Changing a nanobody against a KEOPS complex subunit

The target is a KEOPS complex subunit, or possibly one domain of it: MRAAVTMVEVETEMAWVGDLAKAEALLSAIEGHDSADIELVTECDGEQAGIRIIVKGNDLREVREQVDSLLAALASAEAEYDSNN

The starting nanobody, numbered sequentially like the target, is: EVQLLESGGGLVQAGDSLRLSCAASGRTSSINSMGWFRQAPGKEREFVAAIILSSGSAYYADSVKGRFTISRDNAKNTVYLQMNSLKPEDTAIYYCAADLRGGGIIFHYEGGYDYWGQGTQVTVSS

The predicted pose of the binder on its target:
């Protein structure tokens, strides 16, 4: 990495929020998602929970592609959960 | 098309409270979440808080947790930001934002939101 170049790694953050049981199921379903530079952080507040998702990449297009892939996986997992609960 | 209109900004003293409102109009039935960003002079727009309209689940930036509360009134298509224990660091233009796609997701970055208000100024003097 060149120290002389002002490099701001492209970073986005989002959170899925809802009840704890659903958050745990979704987290389990998406932790195997094959994406580089993704951090998943679970936060609990009583029976409510959040899954913090931080996606980093070299440029906006790369990050957007990773986010879209993750959101698709999350949508699929959420649909699976909703159909069983 | 969705239009967002903020109100409730003003000049207050440190320690005071202020309540912001954001009323949505237009095709509001497709809104997934609404929330607030703020921008201080010379700084980038930063996430403050947002709420999922269907569930009422909310998420807050660490800098405002415990002091700010976001709430909703779905009958009025309006969200509120109750700001307590205000500090000079809270001085900013506060923008309302709406997202149409996230499901249970609250985006913490500008690009995640489809519609924006014009902003309302909050100034907290010491």
């Amino acid at each position: 990495m060149r120290a002389a170049v002002t490099m701001v790694e492209v970073e986005t953050e989002m959170a899925w929020v809802g009840d704890l049981a659903k958050a745990e199921a979704l987290l389990s379903a998406i932790e195997g998602h094959d994406s580089a530079d993704i951090e998943l952080v679970t936060e609990c507040d009583g029976e409510q929970a959040g899954i913090r998702i931080i996606v980093k990449g070299n440029d906006l297009r790369e990050v957007r592609e990773q986010v879209d892939s993750l959101l698709a996986a999350l949508a699929s997992a959420e649909a699976e959960y909703d159909s069983n609960n | 098309e969705v239009q967002l209109l903020e109100s409730g900004g003003g000049l207050v003293q440190a320690g005071d409270s202020l309540r912001l409102s954001c009323a949505a109009s237009g095709r509001t039935s497709s809104i997934n979440s609404m929330g607030w960003f703020r921008q201080a002079p010379g700084k980038e727009r930063e996430f403050v808080a947002a709420i999922i309209l269907s569930s009422g689940s909310a998420y807050y930036a660490d800098s405002v947790k415990g002091r700010f509360t976001i709430s909703r009134d779905n009958a009025k298509n309006t969200v509120y930001l109750q700001m307590n224990s205000l500090k000079p660091e809270d001085t900013a233009i506060y923008y309302c934002a709406a997202d149409l796609r996230g499901g249970g997701i609250i985006f913490h970055y500008e690009g995640g939101y489809d519609y924006w208000g014009q902003g309302t100024q909050v100034t907290v003097s010491s």

Every structure here, and every gain or loss in affinity, is a computational estimate rather than a measurement.

What does p.Ser57Gly/p.Ile106Leu do to the starting nanobody, our first template? It is predicted to weaken binding. In the template, CDR2 Ser57 hydrogen-bonds to target Gln48, CDR3 Ile106 makes a backbone hydrogen bond with target Ala15, and both rest against target Val17. The variant has no reliable pose, so its contacts are unknown, but removing one side chain and reshaping the other may loosen the fit around that valine.

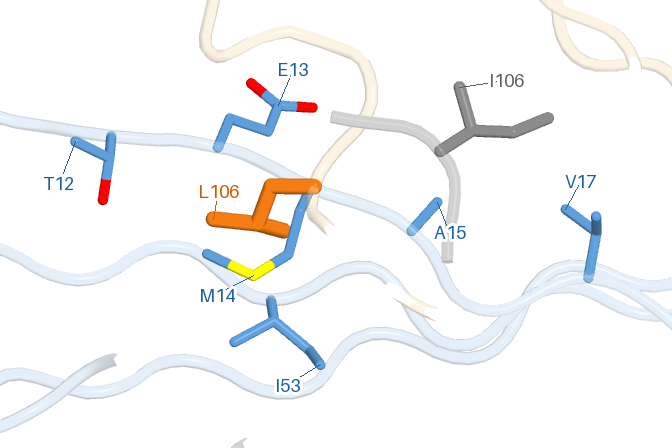
Close-up of p.Ile106Leu laid onto the template's pose near target Glu13, Ala15 and Val17, with the old side chain gray, the new one orange and target residues blue. Throughout, dashed lines are the polar contacts of just the one model drawn; only those that persist from model to model count as bonds in the text.

How does p.Ile105Tyr/p.Phe107Leu, in CDR3, compare? Predicted affinity is lower. Binder Ile105 lies against target Met14, Trp16, Leu71 and Leu74, and binder Phe107 shares the methionine and Leu71. The variant cannot be placed confidently. A larger residue at 105 and the loss of the ring at 107 could each upset this hydrophobic packing.

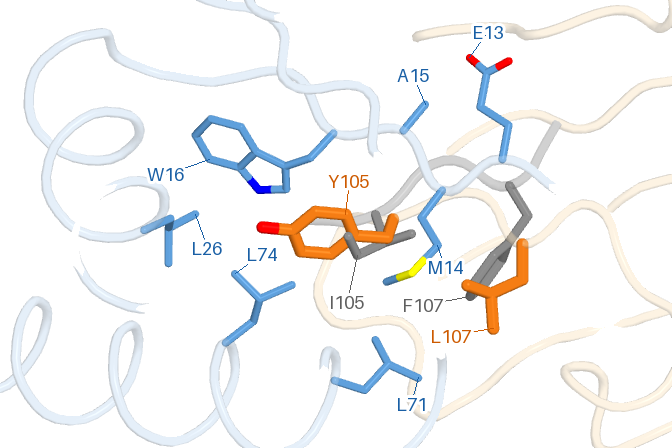
Close-up of p.Ile105Tyr/p.Phe107Leu with target Met14, Trp16, Leu71 and Leu74.

What follows from p.Leu100Gly/p.His108Glu? The pair is computed to be unfavorable, and no dependable pose emerges. Binder Leu100 has no steady target contact, whereas His108 packs against target Glu13 and Met14 and hydrogen-bonds to that glutamate, including backbone to backbone. A second carboxylate there may be repelled, and glycine may make CDR3 floppier.

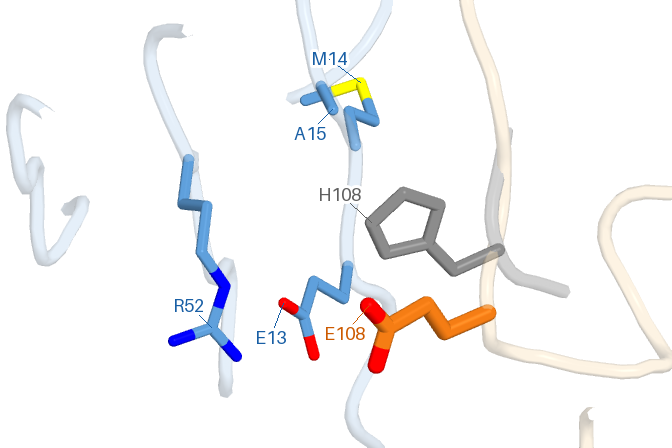
Close-up of p.His108Glu with target Glu13, Met14 and Arg52.

What happens with p.Arg101Trp/p.Gly104Tyr? These CDR3 changes are expected to reduce affinity. Binder Arg101 forms a salt bridge with target Asp68, which tryptophan cannot make. Binder Gly104 pairs its backbone with target Val17, where a tyrosine ring may be hard to accommodate. The variant's position on the target is uncertain, and the starting design remains the template.

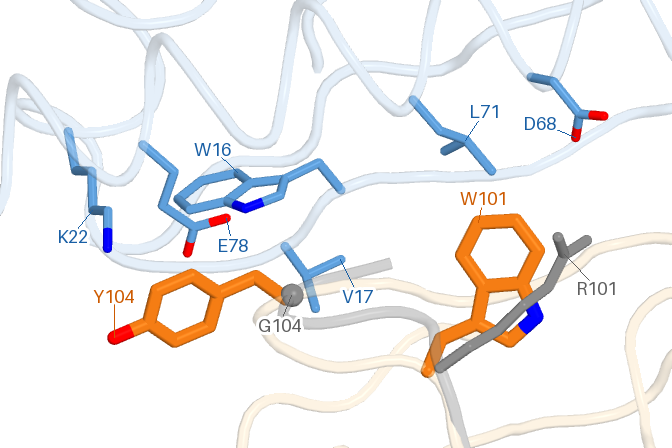
Close-up of p.Arg101Trp/p.Gly104Tyr laid onto the template's pose near target Trp16, Val17, Asp68 and Glu78.

Where does p.His108Pro/p.Gly112Ala leave the design? Predicted affinity is higher, and this becomes the template. Binder Pro108 still touches target Glu13 but gives up histidine's hydrogen bonds and its contact with target Met14. Binder Tyr59 gains a hydrogen bond to that glutamate, while Ile105 loses target Met14 and Tyr109 loses target Thr12. Binder position 112 has no steady contact before or after. These contacts do not explain the gain well; both changes restrict backbone motion, so a stiffer CDR3 is one possibility.

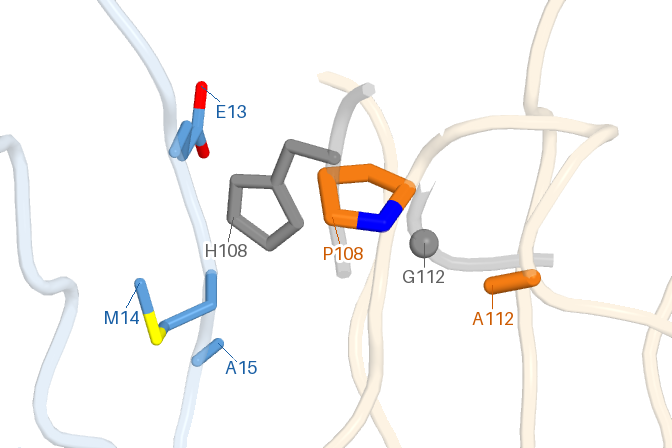
Close-up of p.His108Pro/p.Gly112Ala with target Glu13, Met14 and Ala15.

How does the new template respond to p.Tyr59Leu/p.Gly104Arg? Binding is predicted to weaken sharply. In CDR2, Tyr59 hydrogen-bonds to target Glu13 and Arg52 while covering target Ala15 and Val17; leucine offers neither its hydroxyl nor its ring. Binder Gly104 now has backbone hydrogen bonds to both target Val17 and Glu78. Arginine might seem a partner for that glutamate, but no trustworthy pose supports the idea.

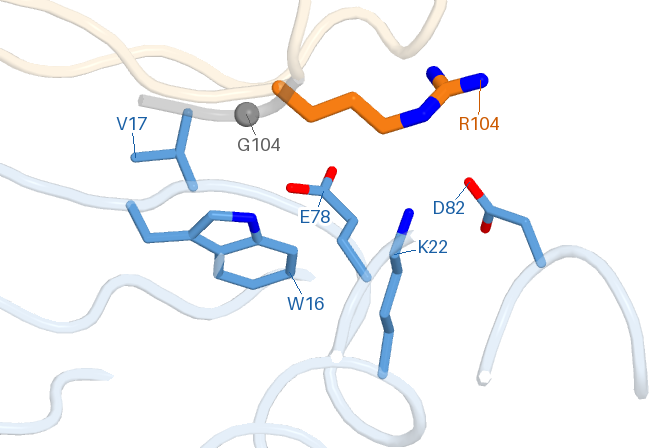
Close-up of p.Gly104Arg laid onto the template's pose near target Trp16, Lys22 and Glu78.

What is the effect of p.Ser57Phe/p.Ile106Tyr? The variant is predicted to bind much worse, with no settled placement. Binder Ser57 and Ile106 both touch target Val17, so two aromatic rings may crowd the same spot. Phenylalanine also cannot reproduce the serine's hydrogen bond to target Gln48.

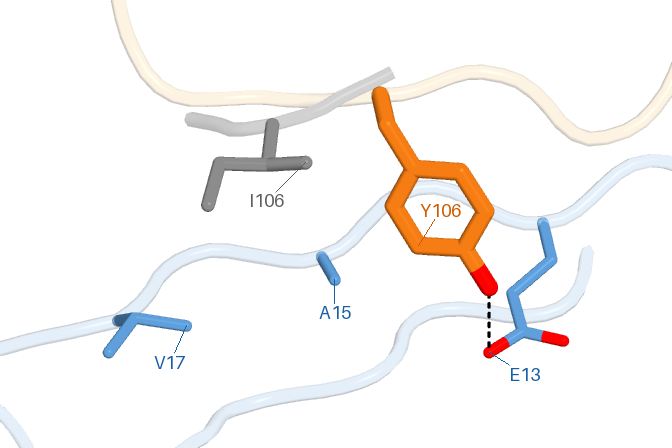
Close-up of p.Ile106Tyr with target Glu13, Ala15 and Val17.

And p.Gly104Ile/p.Phe107Leu? This combination is computed to be strongly unfavorable. Isoleucine branches right beside the backbone, which may disturb binder Gly104's hydrogen bonds to target Val17 and Glu78. Leucine removes the ring that binder Phe107 lays against target Met14 and Leu71. The pose is too uncertain to show which matters more.

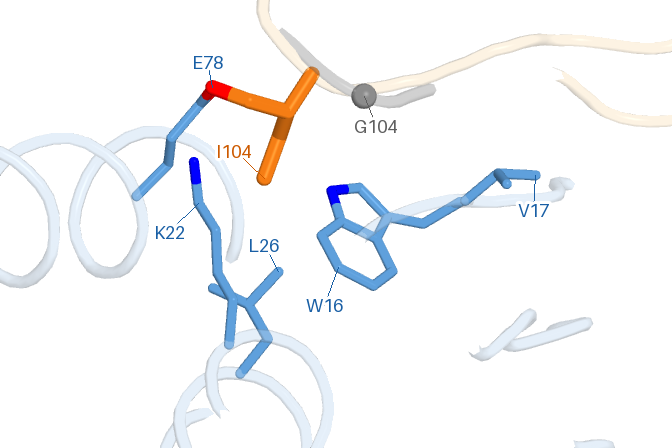
Close-up of p.Gly104Ile with target Trp16, Val17 and Glu78.

How does p.Tyr59Gln/p.Gly103Lys fare? Predicted affinity is far lower, and the complex has no reliable arrangement. Glutamine can form hydrogen bonds, but lacks the flat surface binder Tyr59 presents to target Ala15 and Val17. Binder Gly103 only grazes target Glu78. Lysine offers a complementary charge there, yet may cost the loop a shape that glycine allows.

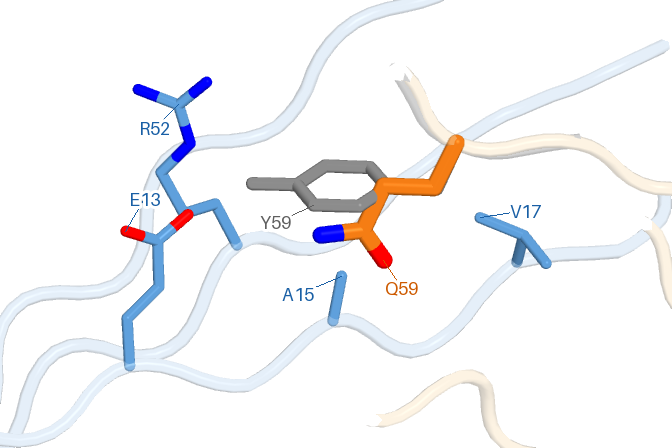
Close-up of p.Tyr59Gln laid onto the template's pose near target Glu13, Ala15, Val17 and Arg52.

What comes of p.Gly103Ile/p.Phe107Tyr? It is expected to reduce affinity greatly, leaving no credible pose. Tyrosine keeps the ring with which binder Phe107 meets target Met14 and Leu71, adding only a hydroxyl. Isoleucine is the more drastic change, putting a branched hydrophobic group into CDR3's run of glycines near target Glu78, though this variant alone cannot assign the cause.

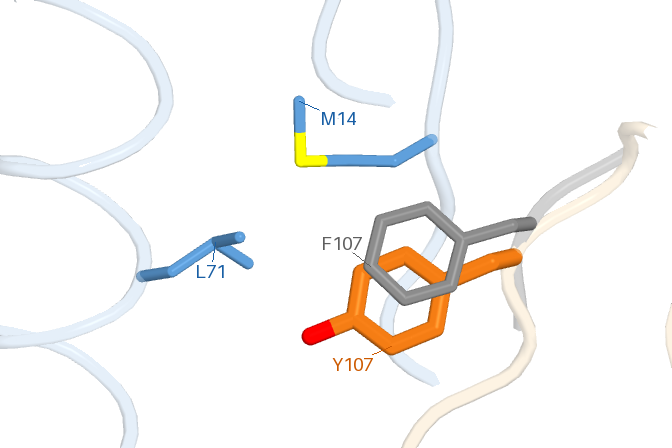
Close-up of p.Phe107Tyr laid onto the template's pose near target Met14 and Leu71.

What do the charges in p.Tyr59Glu/p.Ile106Arg bring? The variant is predicted to bind far worse. Binder Tyr59 and Ile106 both cover target Val17, a nonpolar surface poorly suited to charged groups. The new glutamate could pair with target Arg52 but could also be repelled by target Glu13. Without a firm pose, these remain inferences.

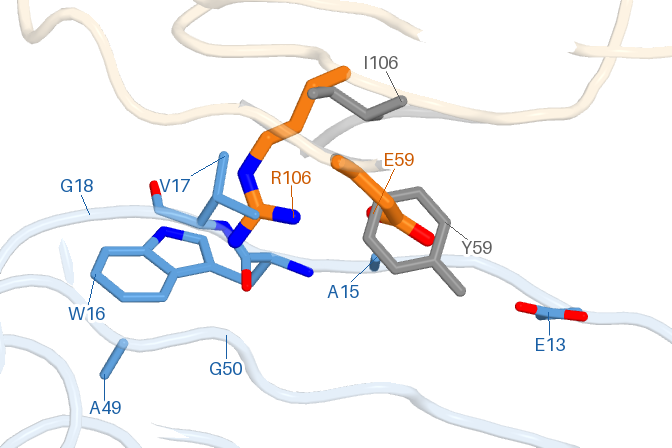
Close-up of p.Tyr59Glu/p.Ile106Arg laid onto the template's pose near target Glu13, Ala15 and Val17.

How does p.Tyr59Phe/p.Phe107Gly turn out? Predicted affinity falls steeply, and the nanobody cannot be positioned with confidence. Phenylalanine retains binder Tyr59's ring but lacks the hydroxyl for hydrogen bonding to target Glu13 and Arg52. Glycine at binder position 107 leaves no side chain to meet target Met14 and Leu71. Either loss could be responsible.

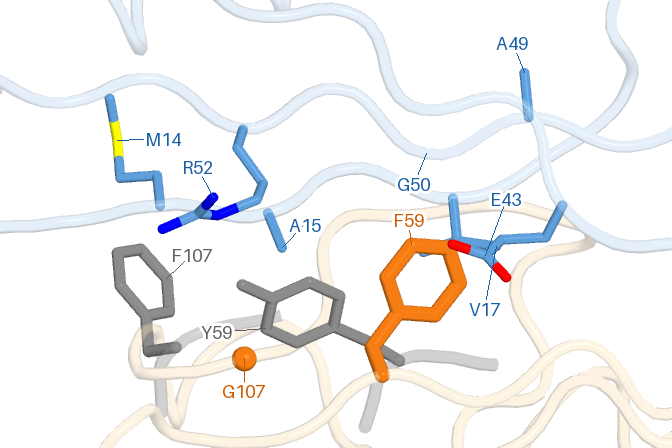
Close-up of p.Tyr59Phe/p.Phe107Gly with target Met14, Ala15, Val17 and Arg52.

What about p.Ile52Tyr/p.Phe107Val? These changes are computed to be very unfavorable, and the binding geometry is unresolved. Ile52, in CDR2, is another binder residue leaning on target Val17, and tyrosine may be too large for its place. Valine at 107 probably cannot cover target Met14 as a ring does. The template is still the one carrying Pro108 and Ala112.

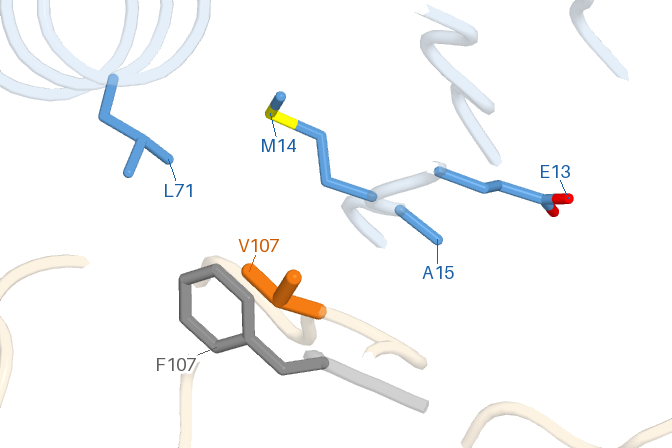
Close-up of p.Phe107Val with target Met14 and Leu71.

What does p.Gly102Ser/p.Gly104Asn do in CDR3? It is expected to enhance affinity greatly, and both changes are carried forward. Binder Asn104 keeps the backbone pairing with target Val17, hydrogen-bonds to target Glu78 and adds packing against target Trp16. Binder position 102 has no steady contact as glycine or serine, and Phe107 loses target Leu71. A compact amide plausibly suits a site with both an aromatic and an acidic neighbor, although the serine may contribute through loop shape.

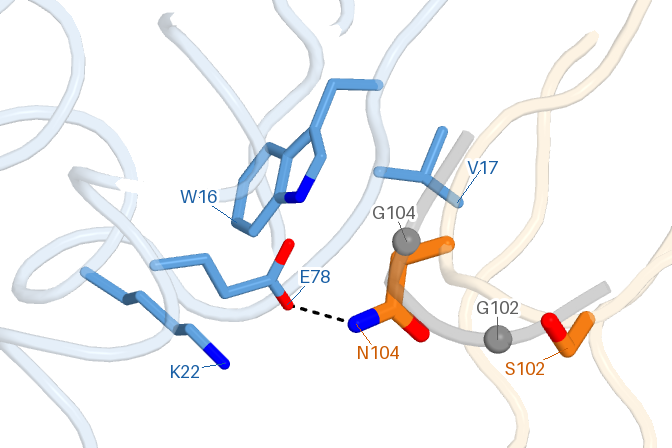
Close-up of p.Gly102Ser/p.Gly104Asn with target Trp16, Val17 and Glu78.

How does this template take p.Ser57Ala/p.Phe107Tyr? The pair is predicted to strengthen binding and gives the next template. Binder Ala57 stays against target Val17 without the hydrogen bond to target Gln48, so that bond appears dispensable. Binder Tyr107 rests on target Met14, as phenylalanine did. No new contact accounts for the gain. The earlier loss with this same tyrosine may therefore reflect its partner, p.Gly103Ile, or the different template.

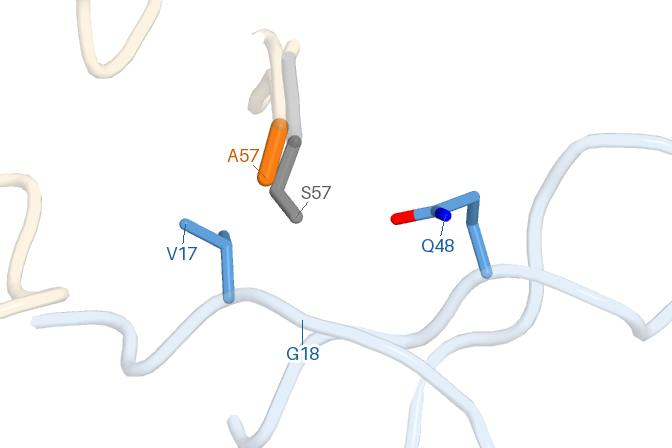
Close-up of p.Ser57Ala with target Val17, Gly18 and Gln48.

What results from p.Asn104Val/p.Tyr107Ile? Predicted affinity is much lower, with no convincing pose. Valine cannot replace the side-chain hydrogen bonding that binder Asn104 offers target Glu78, and it branches beside the backbone, as isoleucine did at this position. Isoleucine at 107 again removes the binder's ring from target Met14.

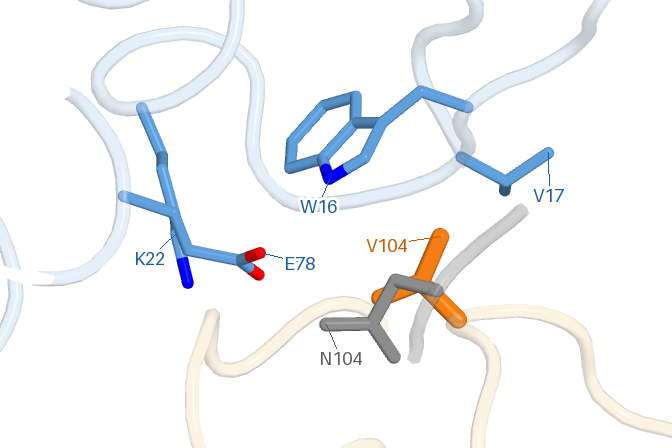
Close-up of p.Asn104Val with target Trp16, Val17 and Glu78.

How does p.Ile106Leu/p.Tyr107Arg measure up? Binding is predicted to be far weaker, and the variant's contacts cannot be established. Leucine shifts the branch point of binder Ile106, which pairs with target Ala15 and touches target Val17; isoleucine generally suits such strand-like geometry better. Arginine trades the ring on target Met14 for a flexible, charged chain.

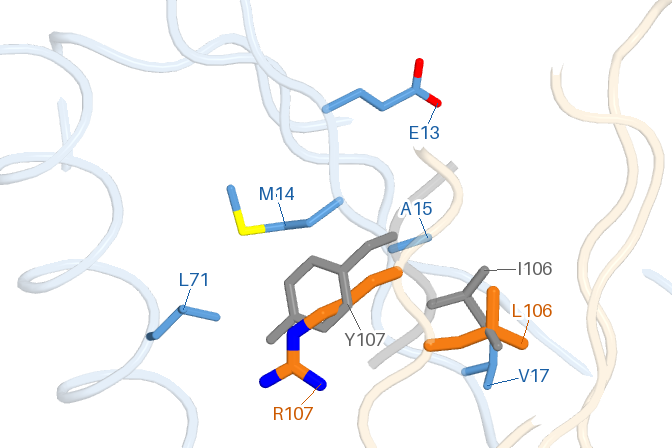
Close-up of p.Ile106Leu/p.Tyr107Arg laid onto the template's pose near target Met14, Ala15 and Val17.

What is the outcome of p.Asp99Ser/p.Ile105Val? It is computed to be favorable, and both changes are kept. In the template, binder Ile105 touches target Met14, Ala15, Trp16 and Leu71; the shorter valine retains only the methionine and tryptophan. Binder position 99 has no steady contact either way. In the framework, Tyr60 and Lys65 gain packing against target Glu43, and the lysine hydrogen-bonds to the backbone of target Thr42. The nanobody may be settling slightly differently, but neither change can be credited alone.

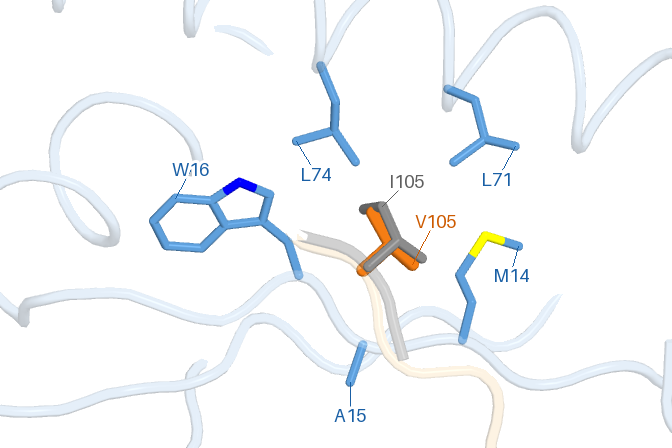
Close-up of p.Ile105Val with target Met14, Trp16 and Leu71.

That variant is the best overall, with a confidently modelled interface and predicted affinity far above the start. It carries p.Ser57Ala/p.Asp99Ser/p.Gly102Ser/p.Gly104Asn/p.Ile105Val/p.Phe107Tyr/p.His108Pro/p.Gly112Ala.

Its sequence is: EVQLLESGGGLVQAGDSLRLSCAASGRTSSINSMGWFRQAPGKEREFVAAIILSSGAAYYADSVKGRFTISRDNAKNTVYLQMNSLKPEDTAIYYCAASLRSGNVIYPYEGAYDYWGQGTQVTVSS

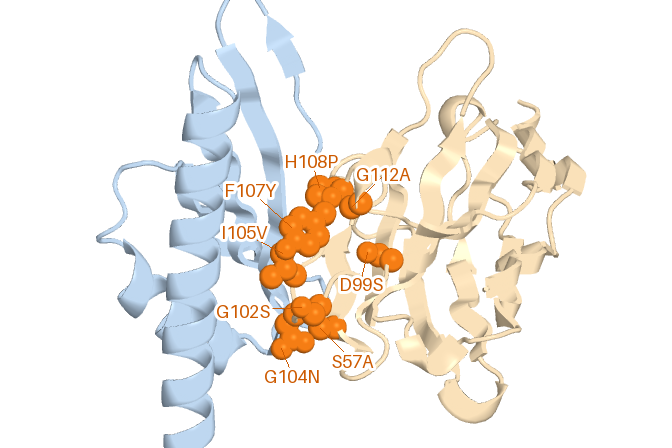
The whole final complex, with the target pale blue, the binder pale orange and side chains that differ from the start as orange spheres.

What does this target want from a binder? The predictions favor a CDR3 that runs along the target strand from Glu13 to Val17, with binder positions 104 and 106 pairing backbone to backbone. They favor a compact polar asparagine at 104 for target Trp16 and Glu78, a small branched hydrophobic residue at 105, isoleucine at 106, an aromatic ring at 107 over target Met14, and proline at 108 beside target Glu13.

In CDR2, they favor Ile52 and a small residue at 57 against target Val17, with Tyr59 supplying both packing and hydrogen bonds to target Glu13 and Arg52. The framework adds support through Tyr60 and Lys65 at target Glu43, and a salt bridge from Asp62 to target Arg52.

The predictions disfavor extra bulk or charge around target Val17, long or hydrophobic side chains at binder positions 103 and 104, replacing Tyr59, and losing the ring at 107. Since every variant combines two changes, these preferences are inferred from patterns rather than established one residue at a time.